Side-chain swaps in a nanobody against an MmcQ/YjbR family DNA-binding protein

The target, from an MmcQ/YjbR family DNA-binding protein: MNLFEIGCFESFTLSLPGVSLVDQWGARVAKVSGKVFTLLRLVSPDLNSIVFKCPEESFVVLTGIEGVKQAPYFAKRQWVCVSKEAGLSDSELDAYLRRSYQLVAKGLTKQVRQELGIRLE

The starting binder, a nanobody of 122 residues: QVQLVESGGALVQPGGSLRLSCAASGFTSRFFLLRWYRQAPGKEREWVATILDDGGFTAYEDSVKGRFTISRDDARNTVYLQMNSLKPEDTAVYYCAKLTYSRARRKAYESWGQGTQVTVSS

Folding the sequences together gives this model.
């Protein structure tokens, strides 16, 4: 599944419990219980790039890859912006987005996760 | 400097199982993404599976999904590839690769092992 295609991005993100989509900041933004976990850029700069959250340790390695950088306007050392040219496989990117979802969902209360059917992995 | 050693490759009949190991030694500063690749005779190296740094997230190439499982044992600094329901098409040299960050170069790079031969033959 090519997650840089907007239809694929929508299908993937909506398959996750508690997810809603909204257009904000020139991007299709996916939120779990109102909190951003990923977005697909729809305008320049960074058109067709995907932003997601990662642990700081992953941030260091990921931003060492050409085509991956700190996501602008997001918390430093916690969010990356990934272009298609970075060469992550579709399955690897799927895994990174699922991890971003889990990282953000951990910040929700147990009650909210239960109400939305969210299981932490 | 990180060194990677693959082991566990063998000759096996179709339908059989093998577990490959990728042991890392030397200084490891931290975080990394570990991939298994394979290269069949006369073909380009292809990606097989990846395990992310926290061990809870994995990715697989479509032809191995459901048959191969990547896992890690952080106490032993080892990553495994459990291969079940092996087919002749799985015959290849299997390599592990660890994506690490060089502070001196400010760049990520992959460290490679020497490979281990898997042969699936009737």
């Amino acid at each position: 599944m090519n997650l840089f295609e907007i239809g694929c991005f929508e299908s993937f993100t909506l398959s996750l419990p508690g997810v809603s989509l909204v257009d904000q900041w020139g991007a299709r933004v996916a939120k779990v219980s109102g909190k951003v976990f990923t977005l697909l850029r729809l305008v320049s700069p960074d058109l067709n790039s995907i932003v997601f959250k990662c642990p700081e340790e992953s941030f260091v390695v990921l931003t060492g890859i050409e085509g991956v950088k700190q996501a602008p306007y997001f918390a430093k050392r916690q969010w990356v912006c990934v272009s298609k040219e970075a060469g992550l496989s579709d399955s690897e990117l799927d895994a990174y987005l699922r991890r971003s979802y889990q990282l953000v969902a951990k910040g929700l209360t147990k009650q909210v996760r239960q109400e939305l059917g969210i299981r932490l992995e | 400097q990180v060194q990677l050693v693959e082991s566990g490759g063998a000759l096996v009949q179709p339908g059989g199982s093998l577990r490959l190991s990728c042991a890392a030694s030397g200084f490891t500063s931290r975080f990394f993404l570990l991939r298994w690749y394979r290269q069949a005779p006369g073909k380009e190296r292809e990606w097989v599976a990846t395990i992310l740094d926290d061990g809870g997230f994995t990715a697989y190439e479509d032809s191995v999904k459901g048959r191969f499982t990547i896992s890690r044992d952080d106490a032993r600094n080892t990553v495994y590839l459990q291969m079940n329901s092996l087919k002749p098409e799985d015959t290849a040299v299997y390599y592990c690769a660890k994506l690490t960050y060089s502070r001196a170069r400010r760049k990520a790079y992959e460290s490679w092992g020497q490979g281990t031969q898997v042969t699936v033959s009737s």

The site was largely helical, spanning target Glu57 to Ile65 and Ser89 to Gln102. Numbering runs sequentially along each chain and follows no antibody scheme. At the start, the binder's CDR3 loop lay against target Val60, Val61, Gly64 and Ile65, while CDR2 reached target Ser58, Ala95, Tyr96 and Arg99. In CDR1, binder Arg35 formed a salt bridge with target Glu92, which also met binder Trp47 and Thr50.

All structures and binding effects described here came from computation rather than measurement. Each round began from the best design so far, and its swaps were carried forward only where stated.

1. Compared with the starting design, the T50I/F57I/T58A variant ranked far lower for predicted binding. Binder Thr50 had hydrogen-bonded to target Glu92, and binder Phe57 had rested on target Arg98, Arg99 and Gln102, while binder Thr58 made little contact. The variant could not be placed reliably, but losing the hydroxyl and the aromatic ring was a plausible cause.

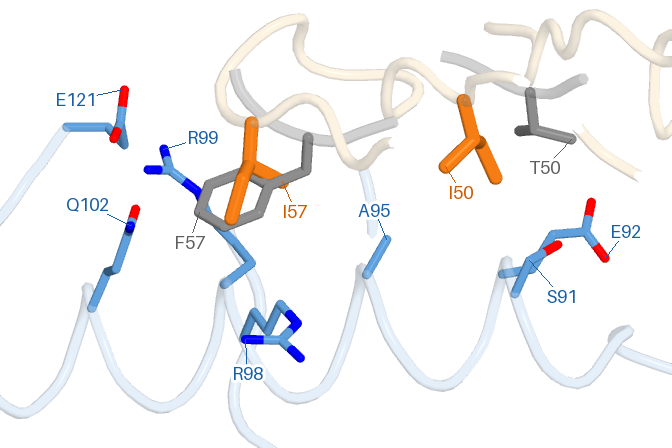
F57I and T50I are shown near target Glu92, Arg98, Arg99 and Gln102, with old side chains gray, new ones orange and target residues blue. Throughout, dashed lines are the polar contacts of just the one model drawn; some don't hold up in repeat predictions, and the text doesn't count them.

2. Once F31G/D53S/L99I was in the sequence, predicted affinity was lower. Glycine removed the ring that had covered target Glu57, serine removed the charge paired with target Arg99, and isoleucine reshaped the side chain facing target Val61 and Ile65. No dependable pose emerged to show which change mattered.

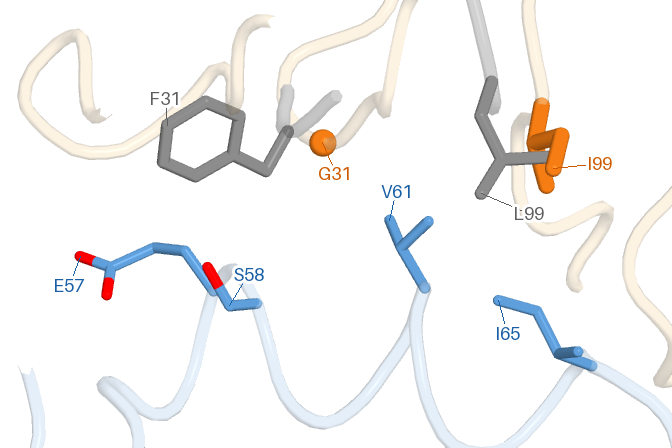
L99I and F31G are shown with target Glu57, Val61 and Ile65.

3. For F31V/L52V/L99W, the affinity prediction was a decline from the starting design. Binder Val31 still met target Glu57, but the shorter binder Val52 kept only target Tyr96, losing Ala95 and Arg99. Despite its bulk, binder Trp99 held target Ile65 but lost Val61. The interface seemed less well filled overall.

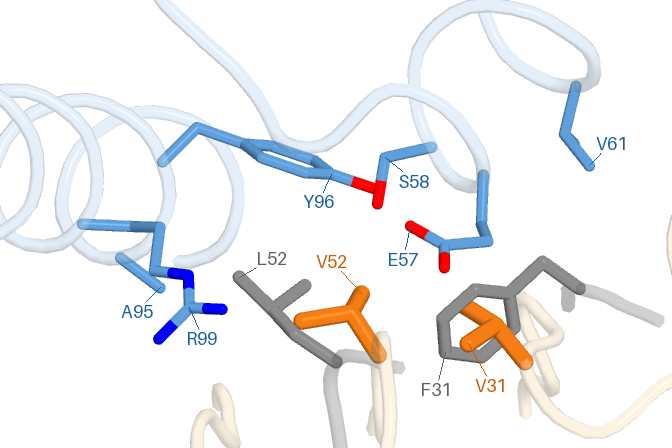
L52V and F31V are shown with target Glu57, Ala95, Tyr96 and Arg99.

4. When R30V/D54E was put into the binder, modelled affinity fell. Binder position 30 had no lasting contact before or after. Binder Asp54 had only grazed target Arg99, whereas the longer glutamate brought its negative charge near target Glu57, which suggested repulsion.

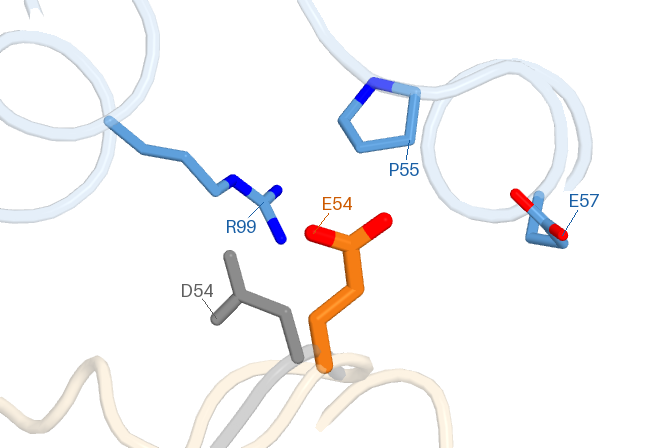
D54E is shown with target Pro55, Glu57 and Arg99.

5. Set against the starting design, the F32Y/T58Q variant ranked higher for predicted binding. Binder Phe32 had brushed target Val61 and its replacement made no persistent contact, while binder position 58 stayed at the fringe of target Ala95. The contacts did not explain the gain. Both swaps were carried forward.

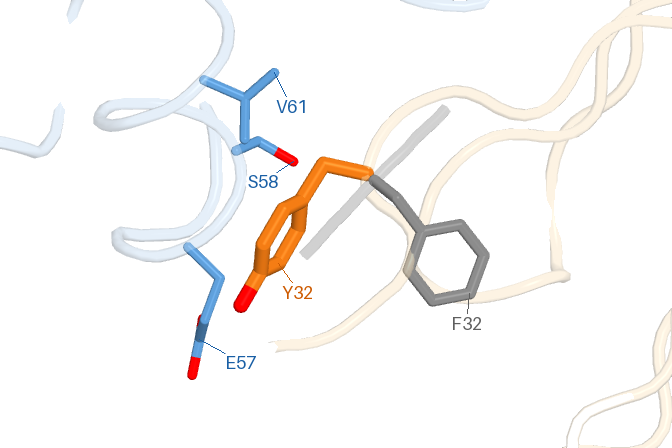
F32Y is shown with target Glu57, Ser58 and Val61.

6. With L33Y/Q58L in the sequence, expected affinity was far lower than for the best design so far. Binder Leu33 had sat against target Tyr96, whereas binder Gln58 was peripheral. A bulky tyrosine may have crowded the interface, although the variant gave no trustworthy pose to confirm this.

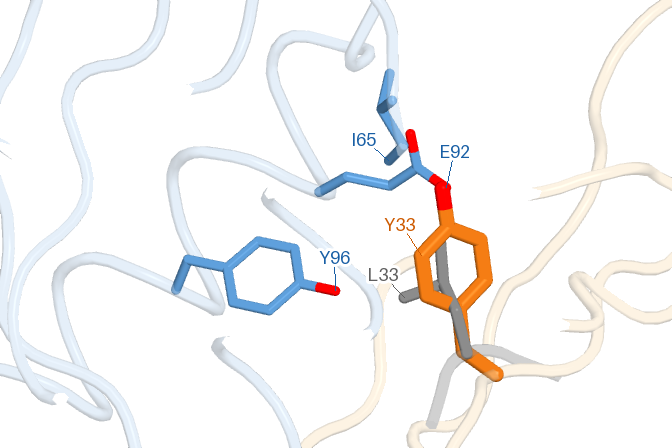
L33Y is shown with target Ile65, Glu92 and Tyr96.

7. The affinity prediction for L52E/D54R/L99Y was an improvement over the best design so far. Binder Leu52 had only packed against target Ala95, Tyr96 and Arg99, whereas glutamate hydrogen-bonded to target Ser58 and Tyr96 and formed a salt bridge with Arg99. The pose shifted, and binder Asp53 gave up its own bonds to target Ser58 and Arg99. Binder Arg54 lay against the oppositely charged target Glu57, and binder Tyr99 covered target Gly64 and Ile65. Better polar matching probably helped, and all three swaps were carried forward.

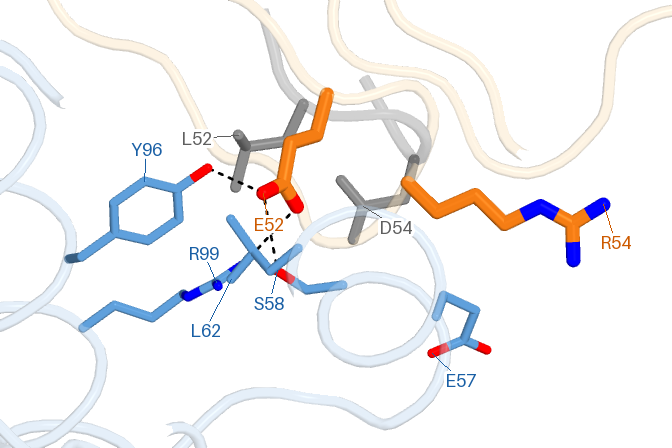
L52E and D54R are shown with target Glu57, Ser58, Tyr96 and Arg99, the old binder laid onto the new pose.

8. When E52L/F57D entered the binder, predicted affinity fell sharply. Binder Leu52 touched target Ala95 and Tyr96 but could not replace the glutamate's polar bonds. Binder Asp57 gained a salt bridge to target Arg99 while losing the ring's contact with target Ala95 and Tyr96. Relocating the acid apparently did not repay these losses.

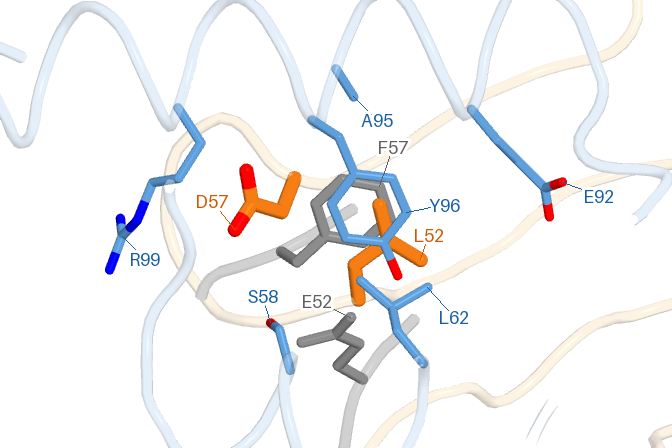
E52L and F57D are shown with target Ser58, Ala95, Tyr96 and Arg99.

9. Benchmarked against the best design so far, the E52Y/Q58T variant ranked far lower for predicted binding, and its placement was uncertain. Binder Gln58 had made no regular contact, so suspicion fell on binder position 52, where a large neutral ring replaced the carboxylate held by target Ser58, Tyr96 and Arg99.

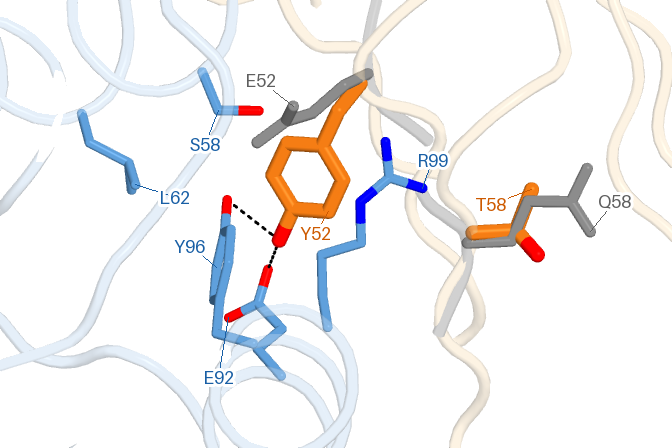
E52Y and Q58T are shown with target Ser58, Tyr96 and Arg99.

10. Once F57W/Y101M was in place, computed affinity was lower. Binder Trp57 met the same target residues as phenylalanine had, and binder Met101 kept target Val60 while adding Gly64. However, binder Glu52 lost its hydrogen bond to target Tyr96, and binder Trp47 left target Ser89. The larger ring may have disturbed its neighbors, though neither swap was tested alone.

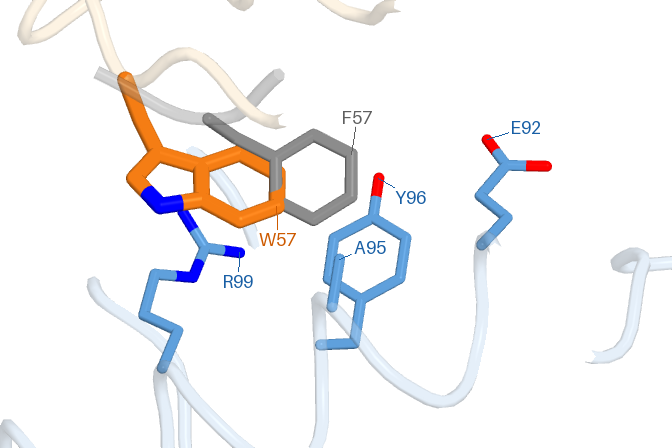
F57W is shown with target Ala95, Tyr96 and Arg99.

11. For E52L/Y99L, the affinity prediction was a steep decline from the best design so far. Binder Leu52 fitted against target Ser58, Val61 and Tyr96 without hydrogen bonds or a salt bridge, and binder Leu99 kept target Ile65 but lost Gly64. Binder Arg54 also left target Glu57, and seemed unable to sustain the gain of round 7 by itself.

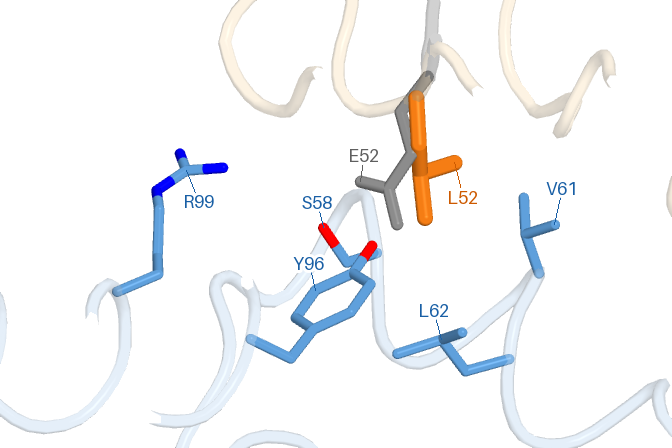
E52L is shown with target Ser58, Val61, Tyr96 and Arg99.

12. When F31N/A108V was put into the binder, predicted affinity rose. Binder Phe31 had leaned on target Glu57 and Val60. Asparagine stayed against target Glu57 and used its amide to hydrogen-bond to that residue's backbone. Binder Val108 met target Gly64 as alanine had, perhaps more snugly. Either swap could have supplied the gain, and both were carried forward.

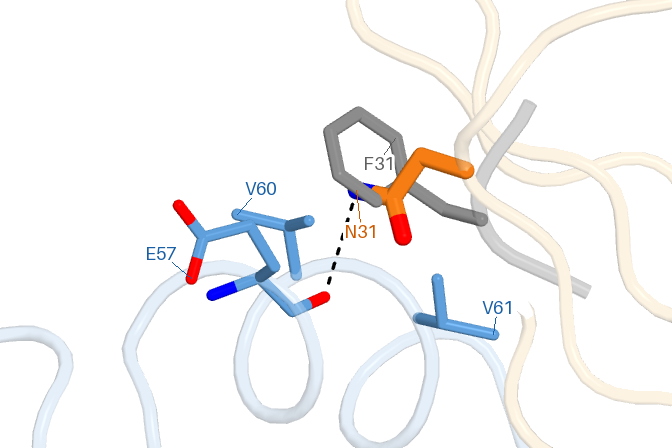
F31N is shown with target Glu57, Val60 and Val61.

13. Relative to the best design so far, the L33N/E52D variant ranked lower for predicted binding. Binder Asn33 met target Val61 and hydrogen-bonded to target Tyr96, where leucine now made only light contact. Binder Asp52 kept the hydrogen bonds to target Ser58 and Tyr96 but lost the salt bridge to Arg99, probably because it was one methylene shorter. Binder Asn31 also lost its bond to the target backbone.

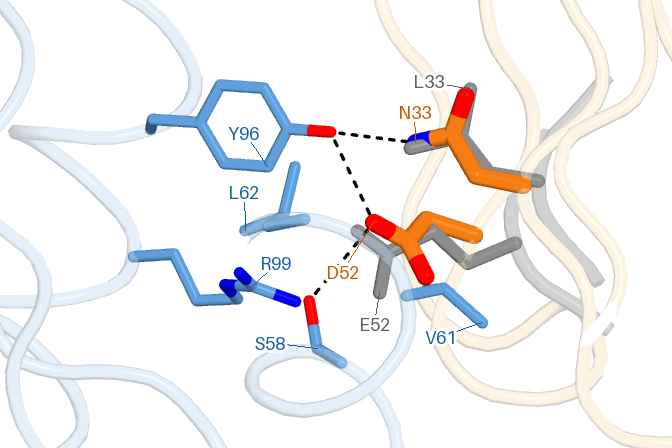
E52D and L33N are shown with target Ser58, Val61, Tyr96 and Arg99.

14. With Y99L/V108A in the sequence, modelled affinity was lower. The pose shifted: binder Leu99 met target Gly87 as well as Ile65, binder Ala108 left target Gly64, and binder Asn31 came away from target Glu57. The larger CDR3 side chains may have helped hold the nanobody in register.

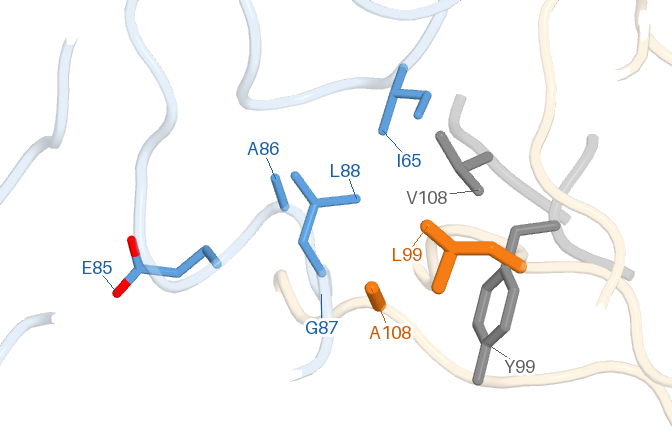
Y99L and V108A are shown with target Ile65, Glu85, Ala86 and Gly87, the old binder laid onto the new pose.

15. The affinity prediction for Q58T/E110V showed no real departure from the best design so far. Neither binder position engaged the target consistently, before or after. New contacts elsewhere, including a hydrogen bond from binder Asp62 to target Ser91, brought no evident benefit, and the swaps were not kept.

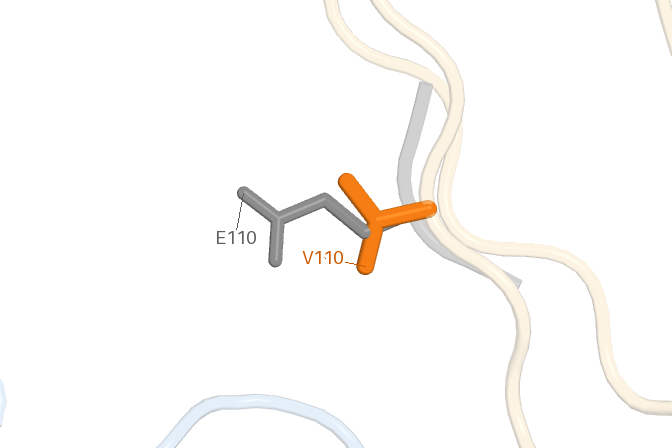
E110V is shown with no target residue close enough to be drawn.

16. When L34V/Q58T entered the binder, predicted affinity held about level. Neither the old nor the new side chains had a stable target contact, and the swaps were set aside. This second neutral result involving Q58T supported E52Y as the cause of the loss in round 9.

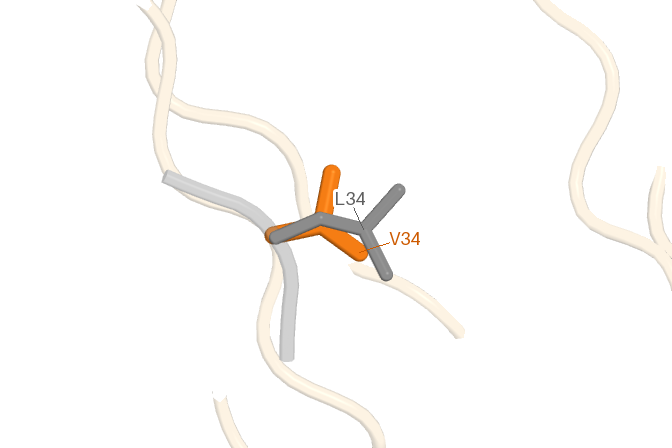
L34V is shown without target residues, as none lay near enough.

17. Compared with the best design so far, the L33Y/R35S/E52K variant ranked far lower for predicted binding. Serine removed the salt bridge to target Glu92, lysine reversed the charge that had faced target Arg99, and tyrosine added bulk near target Tyr96. With no convincing pose and three simultaneous swaps, the blame could not be divided.

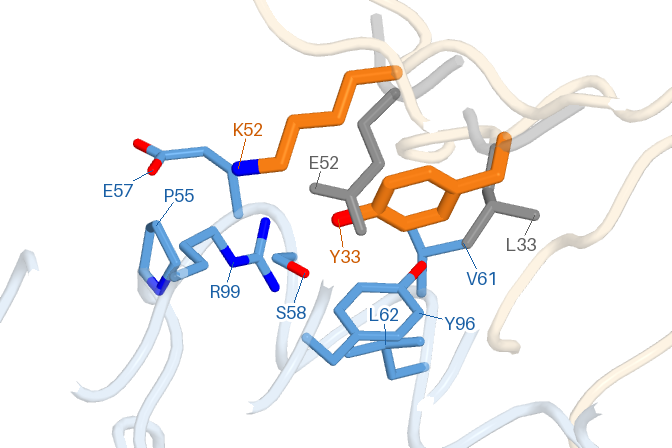
L33Y and E52K are shown with target Ser58, Tyr96 and Arg99, the variant laid onto the earlier design's pose.

The best design overall came from round 12 and carried F31N/F32Y/L52E/D54R/T58Q/L99Y/A108V. It ranked far above the start for predicted binding, and its interface was modelled with confidence.

The final sequence: QVQLVESGGALVQPGGSLRLSCAASGFTSRNYLLRWYRQAPGKEREWVATIEDRGGFQAYEDSVKGRFTISRDDARNTVYLQMNSLKPEDTAVYYCAKYTYSRARRKVYESWGQGTQVTVSS

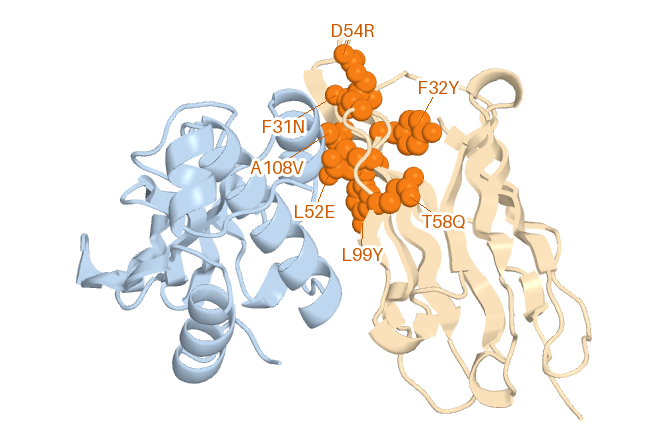
The whole final complex is shown with the target pale blue, the binder pale orange and side chains that differ from the start as orange spheres.

The predictions for this target favored a polar anchor flanked by close packing. At binder position 52 they preferred glutamate, which had the charge and reach to engage target Ser58, Tyr96 and Arg99 together. Nearby, the best design retained binder Phe57 across target Ala95, Tyr96 and Arg99, and binder Arg35, Trp47 and Thr50 around target Glu92. Beside target Glu57, the favored binder residues were a hydrogen-bonding Asn31 and a positive Arg54. In CDR3, aromatic Tyr99 and Tyr101 and branched Val108 covered the nonpolar target Ile65, Val60 and Gly64, respectively.

The predictions disfavored variants that replaced binder Glu52 with leucine, tyrosine, aspartate or lysine, put tyrosine at position 33 or glutamate at 54, or gave up binder Arg35, Thr50 or Phe57. Shrinking binder positions 99 and 108 together also fared worse. Because every round combined swaps, these preferences for individual positions remained inferences.